# A nanobody on the helical face of an Acinetobacter Sel1 repeat protein

The nanobody covered a largely helical surface of its target, a Sel1 repeat family protein from Acinetobacter. Tyrosine and phenylalanine rings lined this surface, with acidic side chains and a C-terminal loop nearby.

Target sequence: MEQDYVKGTEYLKKAAEMKWPDAMYDLAVSYERGVYVSKNQKKAFLLYLQSALRGSSEAVYEVSRCYYFGIGTRKNKVLGAIWYDRAEELGCVRNDD

Starting nanobody: QVQLQESGGGLVQAGGSLRLSCAASGNIHDYPQMGWYRQAPGKEREFVASINFVGRTRYADSVKGRFTISRDNAKNTVYLQMNSLKPEDTAVYYCAVVERRPGGGRFRYEYWGQGTQVTVSS

Backbone model:
Amino acid sequence: MEQDYVKGTEYLKKAAEMKWPDAMYDLAVSYERGVYVSKNQKKAFLLYLQSALRGSSEAVYEVSRCYYFGIGTRKNKVLGAIWYDRAEELGCVRNDD
Amino acid sequence: QVQLQESGGGLVQAGGSLRLSCAASGNIHDYPQMGWYRQAPGKEREFVASINFVGRTRYADSVKGRFTISRDNAKNTVYLQMNSLKPEDTAVYYCAVVERRPGGGRFRYEYWGQGTQVTVSS
């Protein structure tokens, strides 16, 4: 087993315990994709949500996607749309130009 | 890599209708926004319509009330219903998707179809 995986994951977990939004977001991505950790969509969703509540605009978009498609949480299209509209208000889902 | 397959173009008389379809490969969860652009000979590609995965739509002013965009998330497909067609609508119509995977970059249209010709005769 690669020692790099274990050390990188432990750093990310410790940073997330300090409730840094960017670290929570990155750990959520790792759990959703199963990279460096076993895939766990419920943990991923909770970390996206906590990251969003602590100010990560990118996490707001991910919460929308998770609700809308039922990723790590019960599917809820109404909440998905509400969170998507918030992500647009924060500027993280607009068309680039 | 996302593959896009447009269909439904053709020749139609003014006042007529066409329905364009675009099937995308991959996972619908990765496509926050899908849309249609068009390019007439000698002109820049211009925005026509977009729809996000929650169903919010946008339209260019020139097509509002005549065109309707929709998406079928189960089929990974976006549609453009074009009614009351005018000669000015003649163009190659391109399907486009924004792809965003977890941990991904900014929202930009990164993938484009090959285009389908729409010709509206006067």

All structures and effects on binding were computed, not measured. Residues are numbered sequentially along each chain, without an antibody scheme. Each variant was made from and compared with the incumbent, the best design so far, and its edits were carried forward only if it replaced that design.

## 1. Pro102 and Gly103

Changing Pro102 to Val and Gly103 to Ile greatly weakened the predicted interaction. In the binder's CDR3, the proline had rested on target Val29, and the glycine backbone had hydrogen-bonded to target Tyr25. Valine only grazed target Arg33 and isoleucine found no lasting partner, suggesting that the branched pair suited this loop poorly.

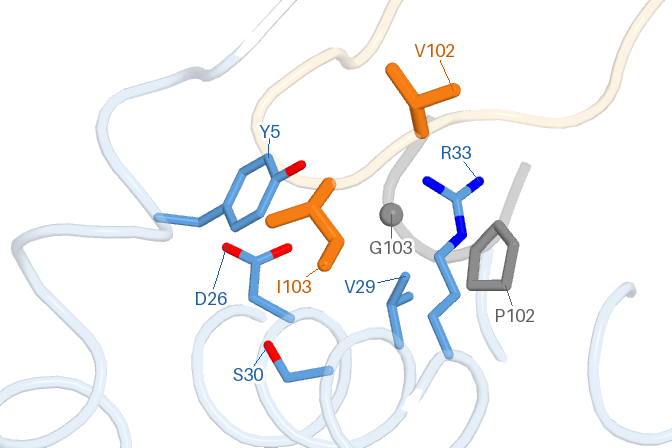
Pro102 to Val and Gly103 to Ile (old side chains gray, new orange) near target Val29 and Arg33 (blue), with the old binder overlaid on the new pose. The close-ups each come from a single predicted structure, whose polar contacts are dashed; some don't hold up in repeat predictions, and the text doesn't count them.

## 2. Asn52, Arg100 and Arg108

When the binder took on Asn52 to Phe, Arg100 to Asp and Arg108 to Ser, its predicted engagement was severely impaired. Asn52 had touched target Tyr84, while Arg100 had engaged target Tyr25, Tyr61 and Glu62. Aspartate might repel that glutamate, but no reliable pose emerged to test the idea.

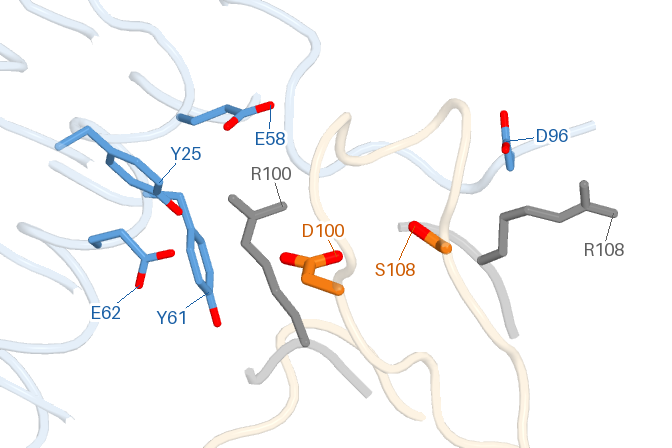
Arg100 to Asp and Arg108 to Ser, overlaid on the earlier pose, with target Tyr25, Tyr61 and Glu62.

## 3. Pro32, Pro102 and Gly103

With Pro32 to Arg, Pro102 to Gly and Gly103 to Gln, the binder was predicted to grip worse. Arg32 gained a salt bridge to target Glu58, but the pose shifted, position 103 lost its bond to target Tyr25, and binder Arg101 approached the like-charged target Arg33. Removing both prolines may also have loosened the loops.

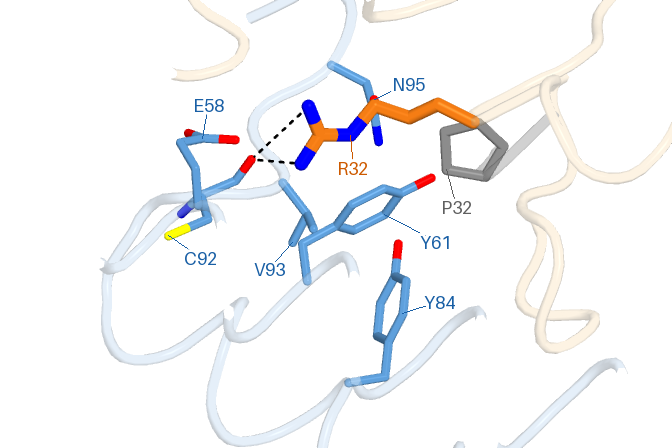
Pro32 to Arg beside target Glu58, Tyr61 and Tyr84.

## 4. Arg100, Phe107 and Arg108

Together, Arg100 to Ile, Phe107 to Trp and Arg108 to Tyr sharply weakened the modelled interaction. The binder could not be placed with confidence. Isoleucine cannot reproduce arginine's salt bridge to target Glu62, and tryptophan may have been too bulky where phenylalanine had met target Val93.

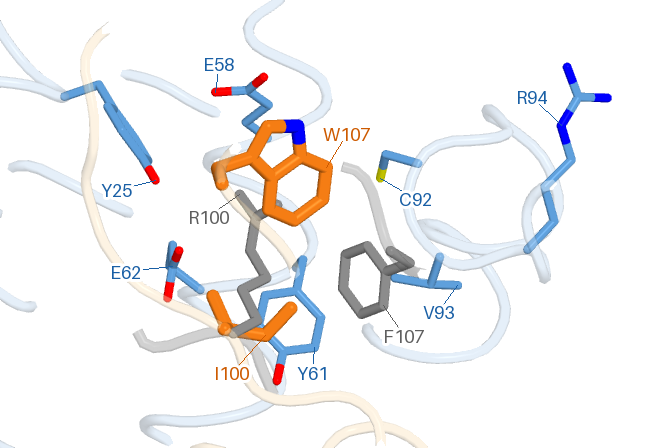
Arg100 to Ile and Phe107 to Trp, overlaid on the earlier pose, near target Tyr61, Glu62 and Val93.

## 5. Arg58 and Gly104

Once the binder carried Arg58 to Lys and Gly104 to Arg, its predicted engagement was enhanced, and this variant became the incumbent. Arg58 had only brushed target Asn95, whereas lysine formed a salt bridge with target Glu88. The binder's Pro32 backbone also gained a hydrogen bond to target Tyr84. Arg104 had no steady partner, so lysine seemed the likelier contributor, though neither edit was tested alone.

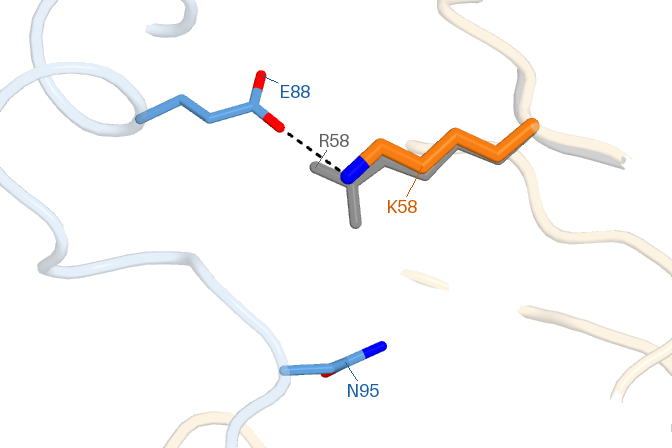
Arg58 to Lys beside target Glu88 and Asn95.

## 6. Arg104 and Phe107

With Arg104 to Asn and Phe107 to Val, the modelled grip was worse. The incumbent's Phe107 lay against target Tyr61, Cys92 and Val93, which valine was apparently too short to reach. Binder Arg100 also lost its hydrogen bond to target Tyr25, while position 104 stayed unengaged.

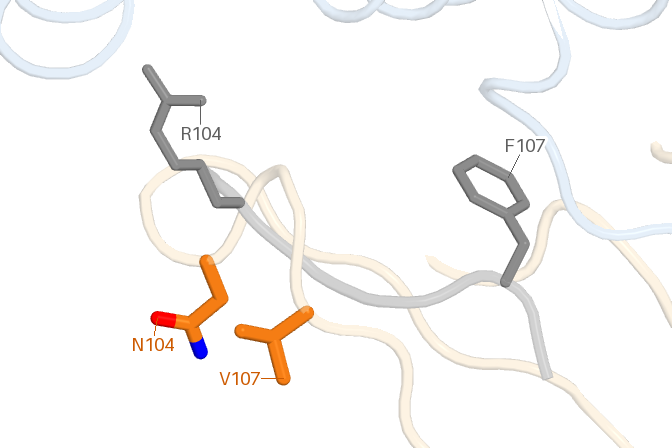
Arg104 to Asn and Phe107 to Val, with the old binder overlaid on the new pose and no target residue close enough to draw.

## 7. Phe53 and Arg104

The effect of Phe53 to Met and Arg104 to Pro was a far weaker predicted interaction. Phe53 had nestled among target Tyr61, Arg65, Tyr68, Phe69 and Tyr84. Flexible methionine may have replaced the flat ring poorly, or proline may have distorted CDR3. Without a dependable pose, the cause stayed open.

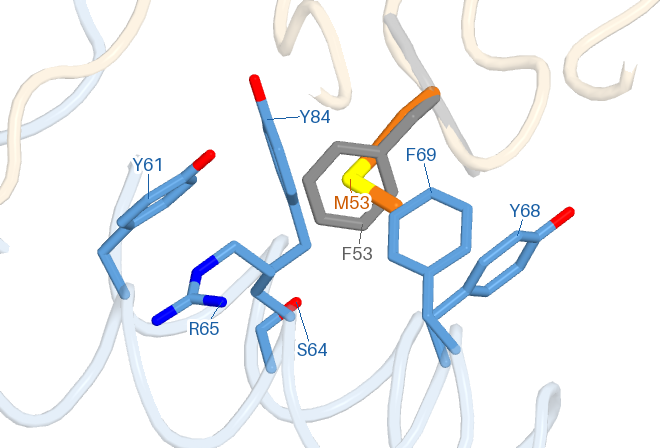
Phe53 to Met, overlaid on the earlier pose, among target Tyr61, Tyr68, Phe69 and Tyr84.

## 8. Pro32, Gln33 and Phe107

When the binder took on Pro32 to Tyr, Gln33 to Thr and Phe107 to Ile, its computed engagement was badly impaired. None of the new side chains held a steady contact. Position 32 released target Tyr61 and Tyr84, and position 107 left its patch around target Val93, so both CDR1 and CDR3 lost support.

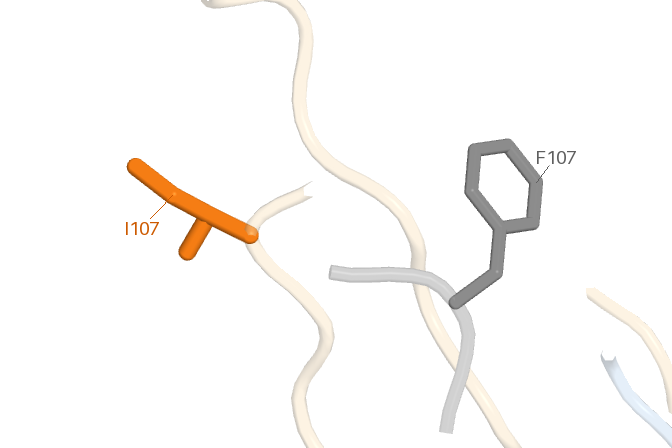
Phe107 to Ile, with the old binder overlaid on the new pose and no target residue within drawing range.

## 9. Gly103 and Phe107

With Gly103 to Ala and Phe107 to Trp, the binder was expected to grip far worse. Position 103 lost its backbone hydrogen bond to target Tyr25, and tryptophan kept none of phenylalanine's packing. The loop may have needed glycine's backbone freedom, the smaller ring, or both.

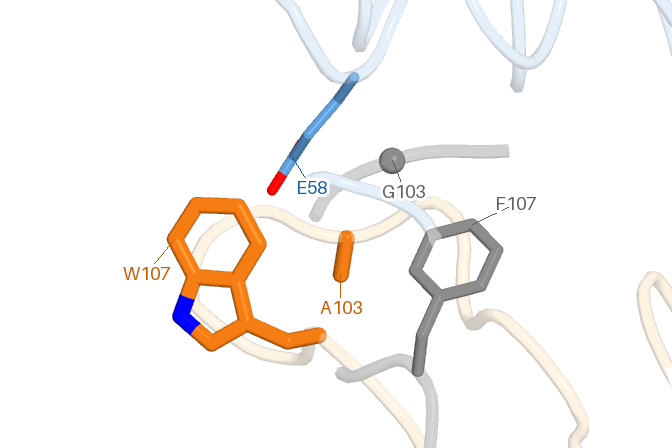
Gly103 to Ala and Phe107 to Trp with target Glu58, the old binder overlaid on the new pose.

## 10. Asn52, Pro102 and Phe107

Combining Asn52 to Tyr, Pro102 to Tyr and Phe107 to Val greatly weakened the predicted interaction. Both tyrosines kept the old contacts, with Tyr52 adding a hydrogen bond to target Asn95 and Tyr102 reaching target Arg33. These gains apparently could not offset the losses, which included the packing at binder position 107 and Pro32's bond to target Tyr84.

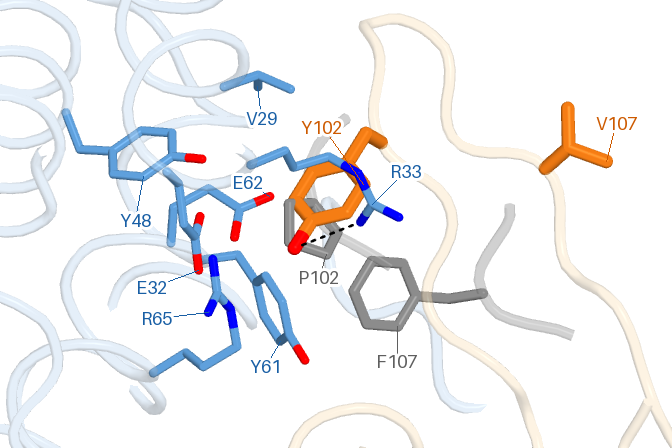
Pro102 to Tyr and Phe107 to Val with target Val29, Arg33 and Tyr61.

## 11. Arg100, Arg104 and Phe107

After Arg100 to Gln, Arg104 to Asp and Phe107 to Trp, predicted engagement was severely impaired. No trustworthy pose was found. Neutral glutamine cannot form a salt bridge with target Glu62, and a less positive CDR3 plausibly suited the acidic surface less well.

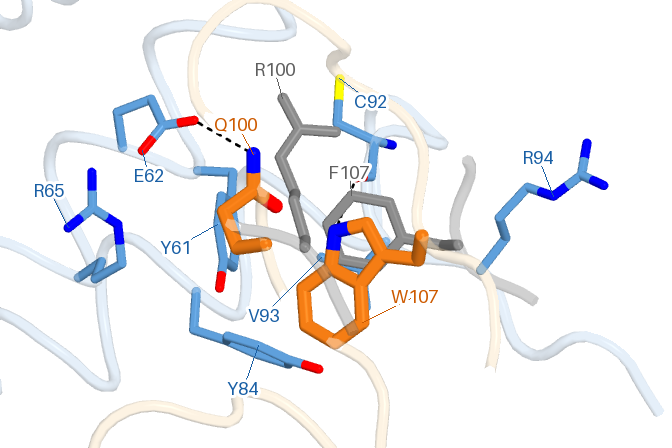
Arg100 to Gln and Phe107 to Trp with target Tyr61, Glu62 and Val93.

## 12. Pro102 and Phe107

With Pro102 to Ile and Phe107 to Tyr, the computed grip was far worse. Isoleucine merely skimmed target Val29, and tyrosine kept target Tyr61 but lost Cys92 and Val93. Binder Arg100 exchanged its bond to target Tyr25 for a salt bridge with target Glu32, at the possible cost of repulsion from target Arg65.

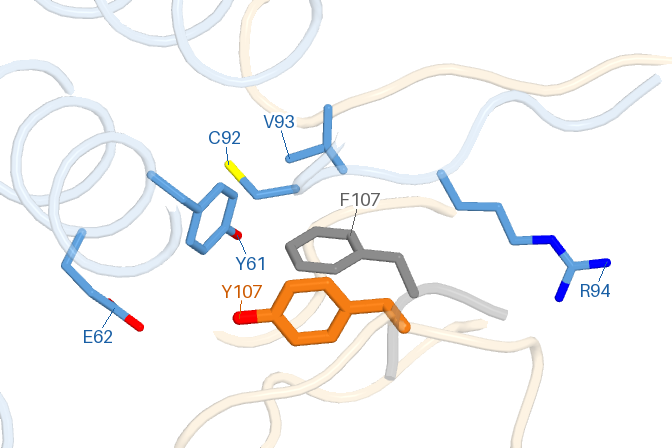
Phe107 to Tyr near target Tyr61, Cys92 and Val93.

## 13. Gln33 and Phe107

Changing Gln33 to Thr and Phe107 to Ile weakened the modelled interaction. Position 33 remained marginal, isoleucine again found no partner, and binder Arg100 lost its bonds to target Tyr25 and Glu62. The setback was smaller than in variant 8, implying that Pro32 to Tyr had done additional harm there.

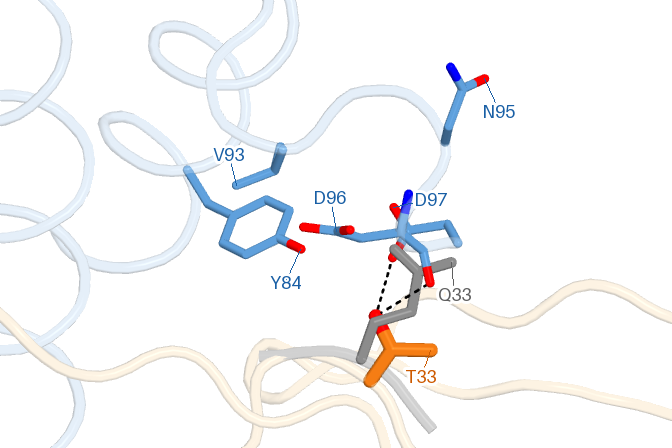
Gln33 to Thr near target Tyr84, Val93 and Asp97.

## 14. Pro32 and Pro102

When the binder took on Pro32 to Leu and Pro102 to Gly, its expected engagement was impaired. Leucine lay against target Tyr61, Tyr84 and Val93, but binder Phe107 slipped off target Tyr61 and Cys92. Glycine, lacking proline's ring, made only glancing contact with target Val29 and may have slackened the loop.

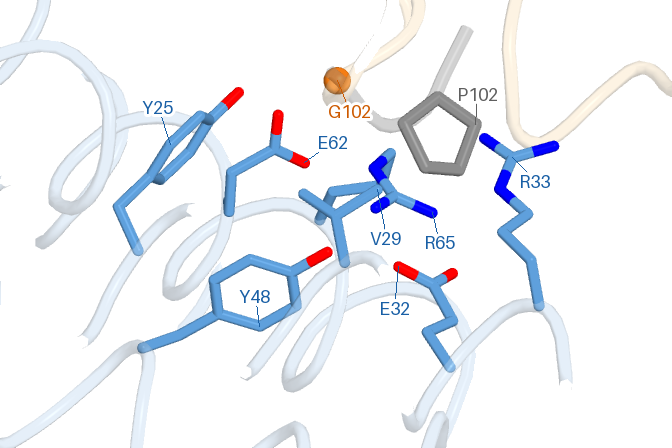
Pro102 to Gly near target Tyr25, Val29 and Glu62.

## 15. Pro32 and Phe53

With Pro32 to Gly and Phe53 to Leu, the binder was predicted to grip far worse. Glycine scarcely reached target Tyr61 and lost the bond to target Tyr84. Leucine stayed in the aromatic pocket but gave up both packing and a backbone hydrogen bond with target Tyr68. Binder Val54 picked up a bond to that tyrosine, but the smaller residues probably left the site underfilled.

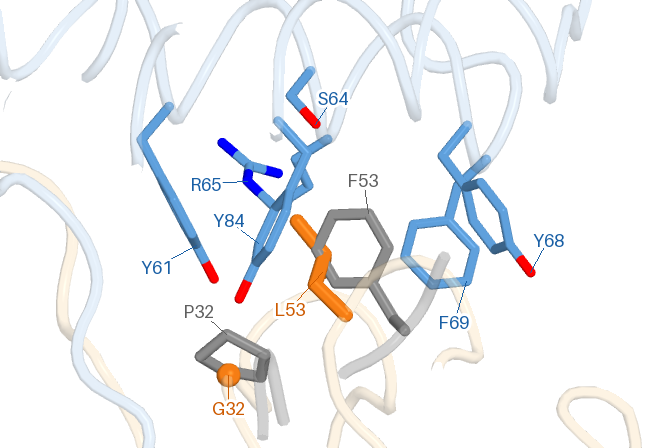
Pro32 to Gly and Phe53 to Leu among target Tyr61, Tyr68 and Tyr84.

## 16. Pro32 and Arg108

Together, Pro32 to Asp and Arg108 to Tyr strengthened the predicted interaction, giving a new incumbent. Aspartate fitted against target Tyr61 and Tyr84 and hydrogen-bonded to the latter. Tyr108 settled on target Arg94, which the previously unengaged arginine might have repelled.

The target's C-terminal loop gained other partners too: binder Val98 touched its Arg94, while binder Tyr37 and Arg100 bonded to its backbone at Asp96 and Cys92. These gains apparently outweighed Arg100's lost bonds to target Tyr25 and Glu62, though neither edit could be credited alone.

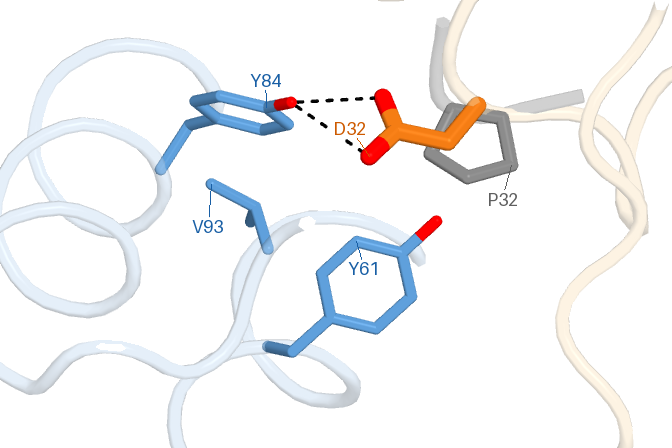
Pro32 to Asp beside target Tyr61, Tyr84 and Val93.

## 17. His29, Asp30 and Arg56

Once the binder carried His29 to Gln, Asp30 to Tyr and Arg56 to Lys, its computed engagement was enhanced, and all three edits joined the incumbent. Glutamine preserved the packing on target Phe69 and Ile71. Tyr30 gave up a salt bridge to target Arg33 and only grazed target Arg65. Lys56 paired with both target Asp85 and Glu88, where arginine had reached only Asp85, a plausible but unisolated source of the gain.

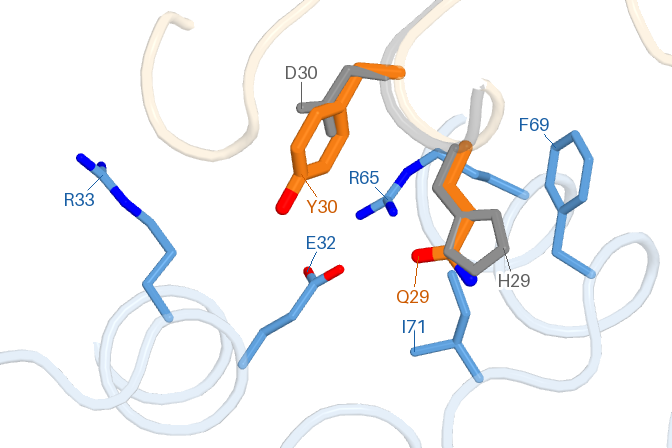
His29 to Gln and Asp30 to Tyr near target Arg33, Arg65, Phe69 and Ile71.

## 18. Asp32, Phe53 and Arg106

With Asp32 to Leu, Phe53 to Tyr and Arg106 to Trp, the modelled grip was far worse. Leucine lost the hydrogen bond to target Tyr84. Arg106 had formed a salt bridge with target Glu58 and hydrogen bonds to target Ser57 and the backbone of Leu90 and Gly91, whereas tryptophan offered only packing. Tyr53 added bonds to target Ser64 and the Arg65 backbone, apparently too little to compensate.

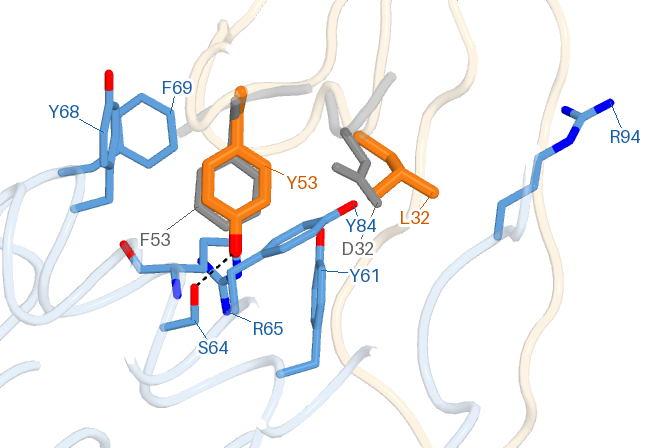
Asp32 to Leu and Phe53 to Tyr among target Tyr61, Ser64, Arg65 and Tyr84.

## The resulting design

Variant 17 was the best overall, with a confidently modelled interface and far better predicted binding than the start. It carried His29 to Gln, Asp30 to Tyr, Pro32 to Asp, Arg56 to Lys, Arg58 to Lys, Gly104 to Arg and Arg108 to Tyr.

Final sequence: QVQLQESGGGLVQAGGSLRLSCAASGNIQYYDQMGWYRQAPGKEREFVASINFVGKTKYADSVKGRFTISRDNAKNTVYLQMNSLKPEDTAVYYCAVVERRPGRGRFYYEYWGQGTQVTVSS

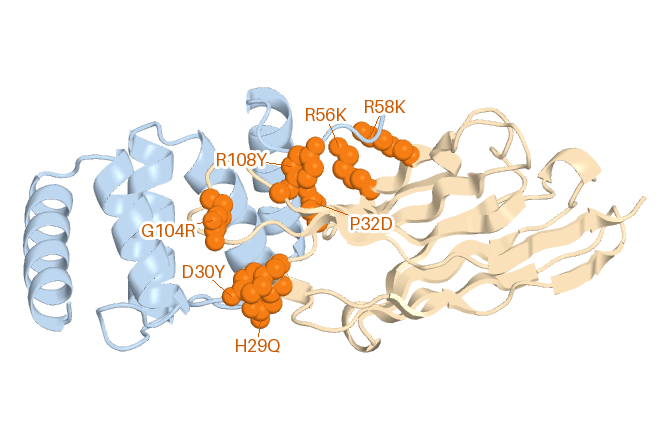
The final complex, with the target pale blue, the binder pale orange and side chains that differ from the start as orange spheres.

## What this target wants from a binder

The predictions favored phenylalanine at binder position 53, filling the target's aromatic pocket, and a small hydrogen-bonding aspartate at 32 beside target Tyr84. Around this core they favored positive side chains facing acids: in the final design, binder Lys56 met target Asp85 and Glu88, Lys58 met target Asp96, and Arg106 met target Glu58. Binder Arg100 lay on target Tyr61, and aromatic Tyr108 on target Arg94.

They disfavored variants that removed Arg100's charge or replaced Phe53, Pro102 or Gly103 in the binder. Every variant replacing binder Phe107 also fell behind, although that ring was not among the final design's main contacts. Since edits always came in groups, these preferences are inferences, but they point toward preserving the aromatic core and the shape of CDR3 while matching charges around the rim.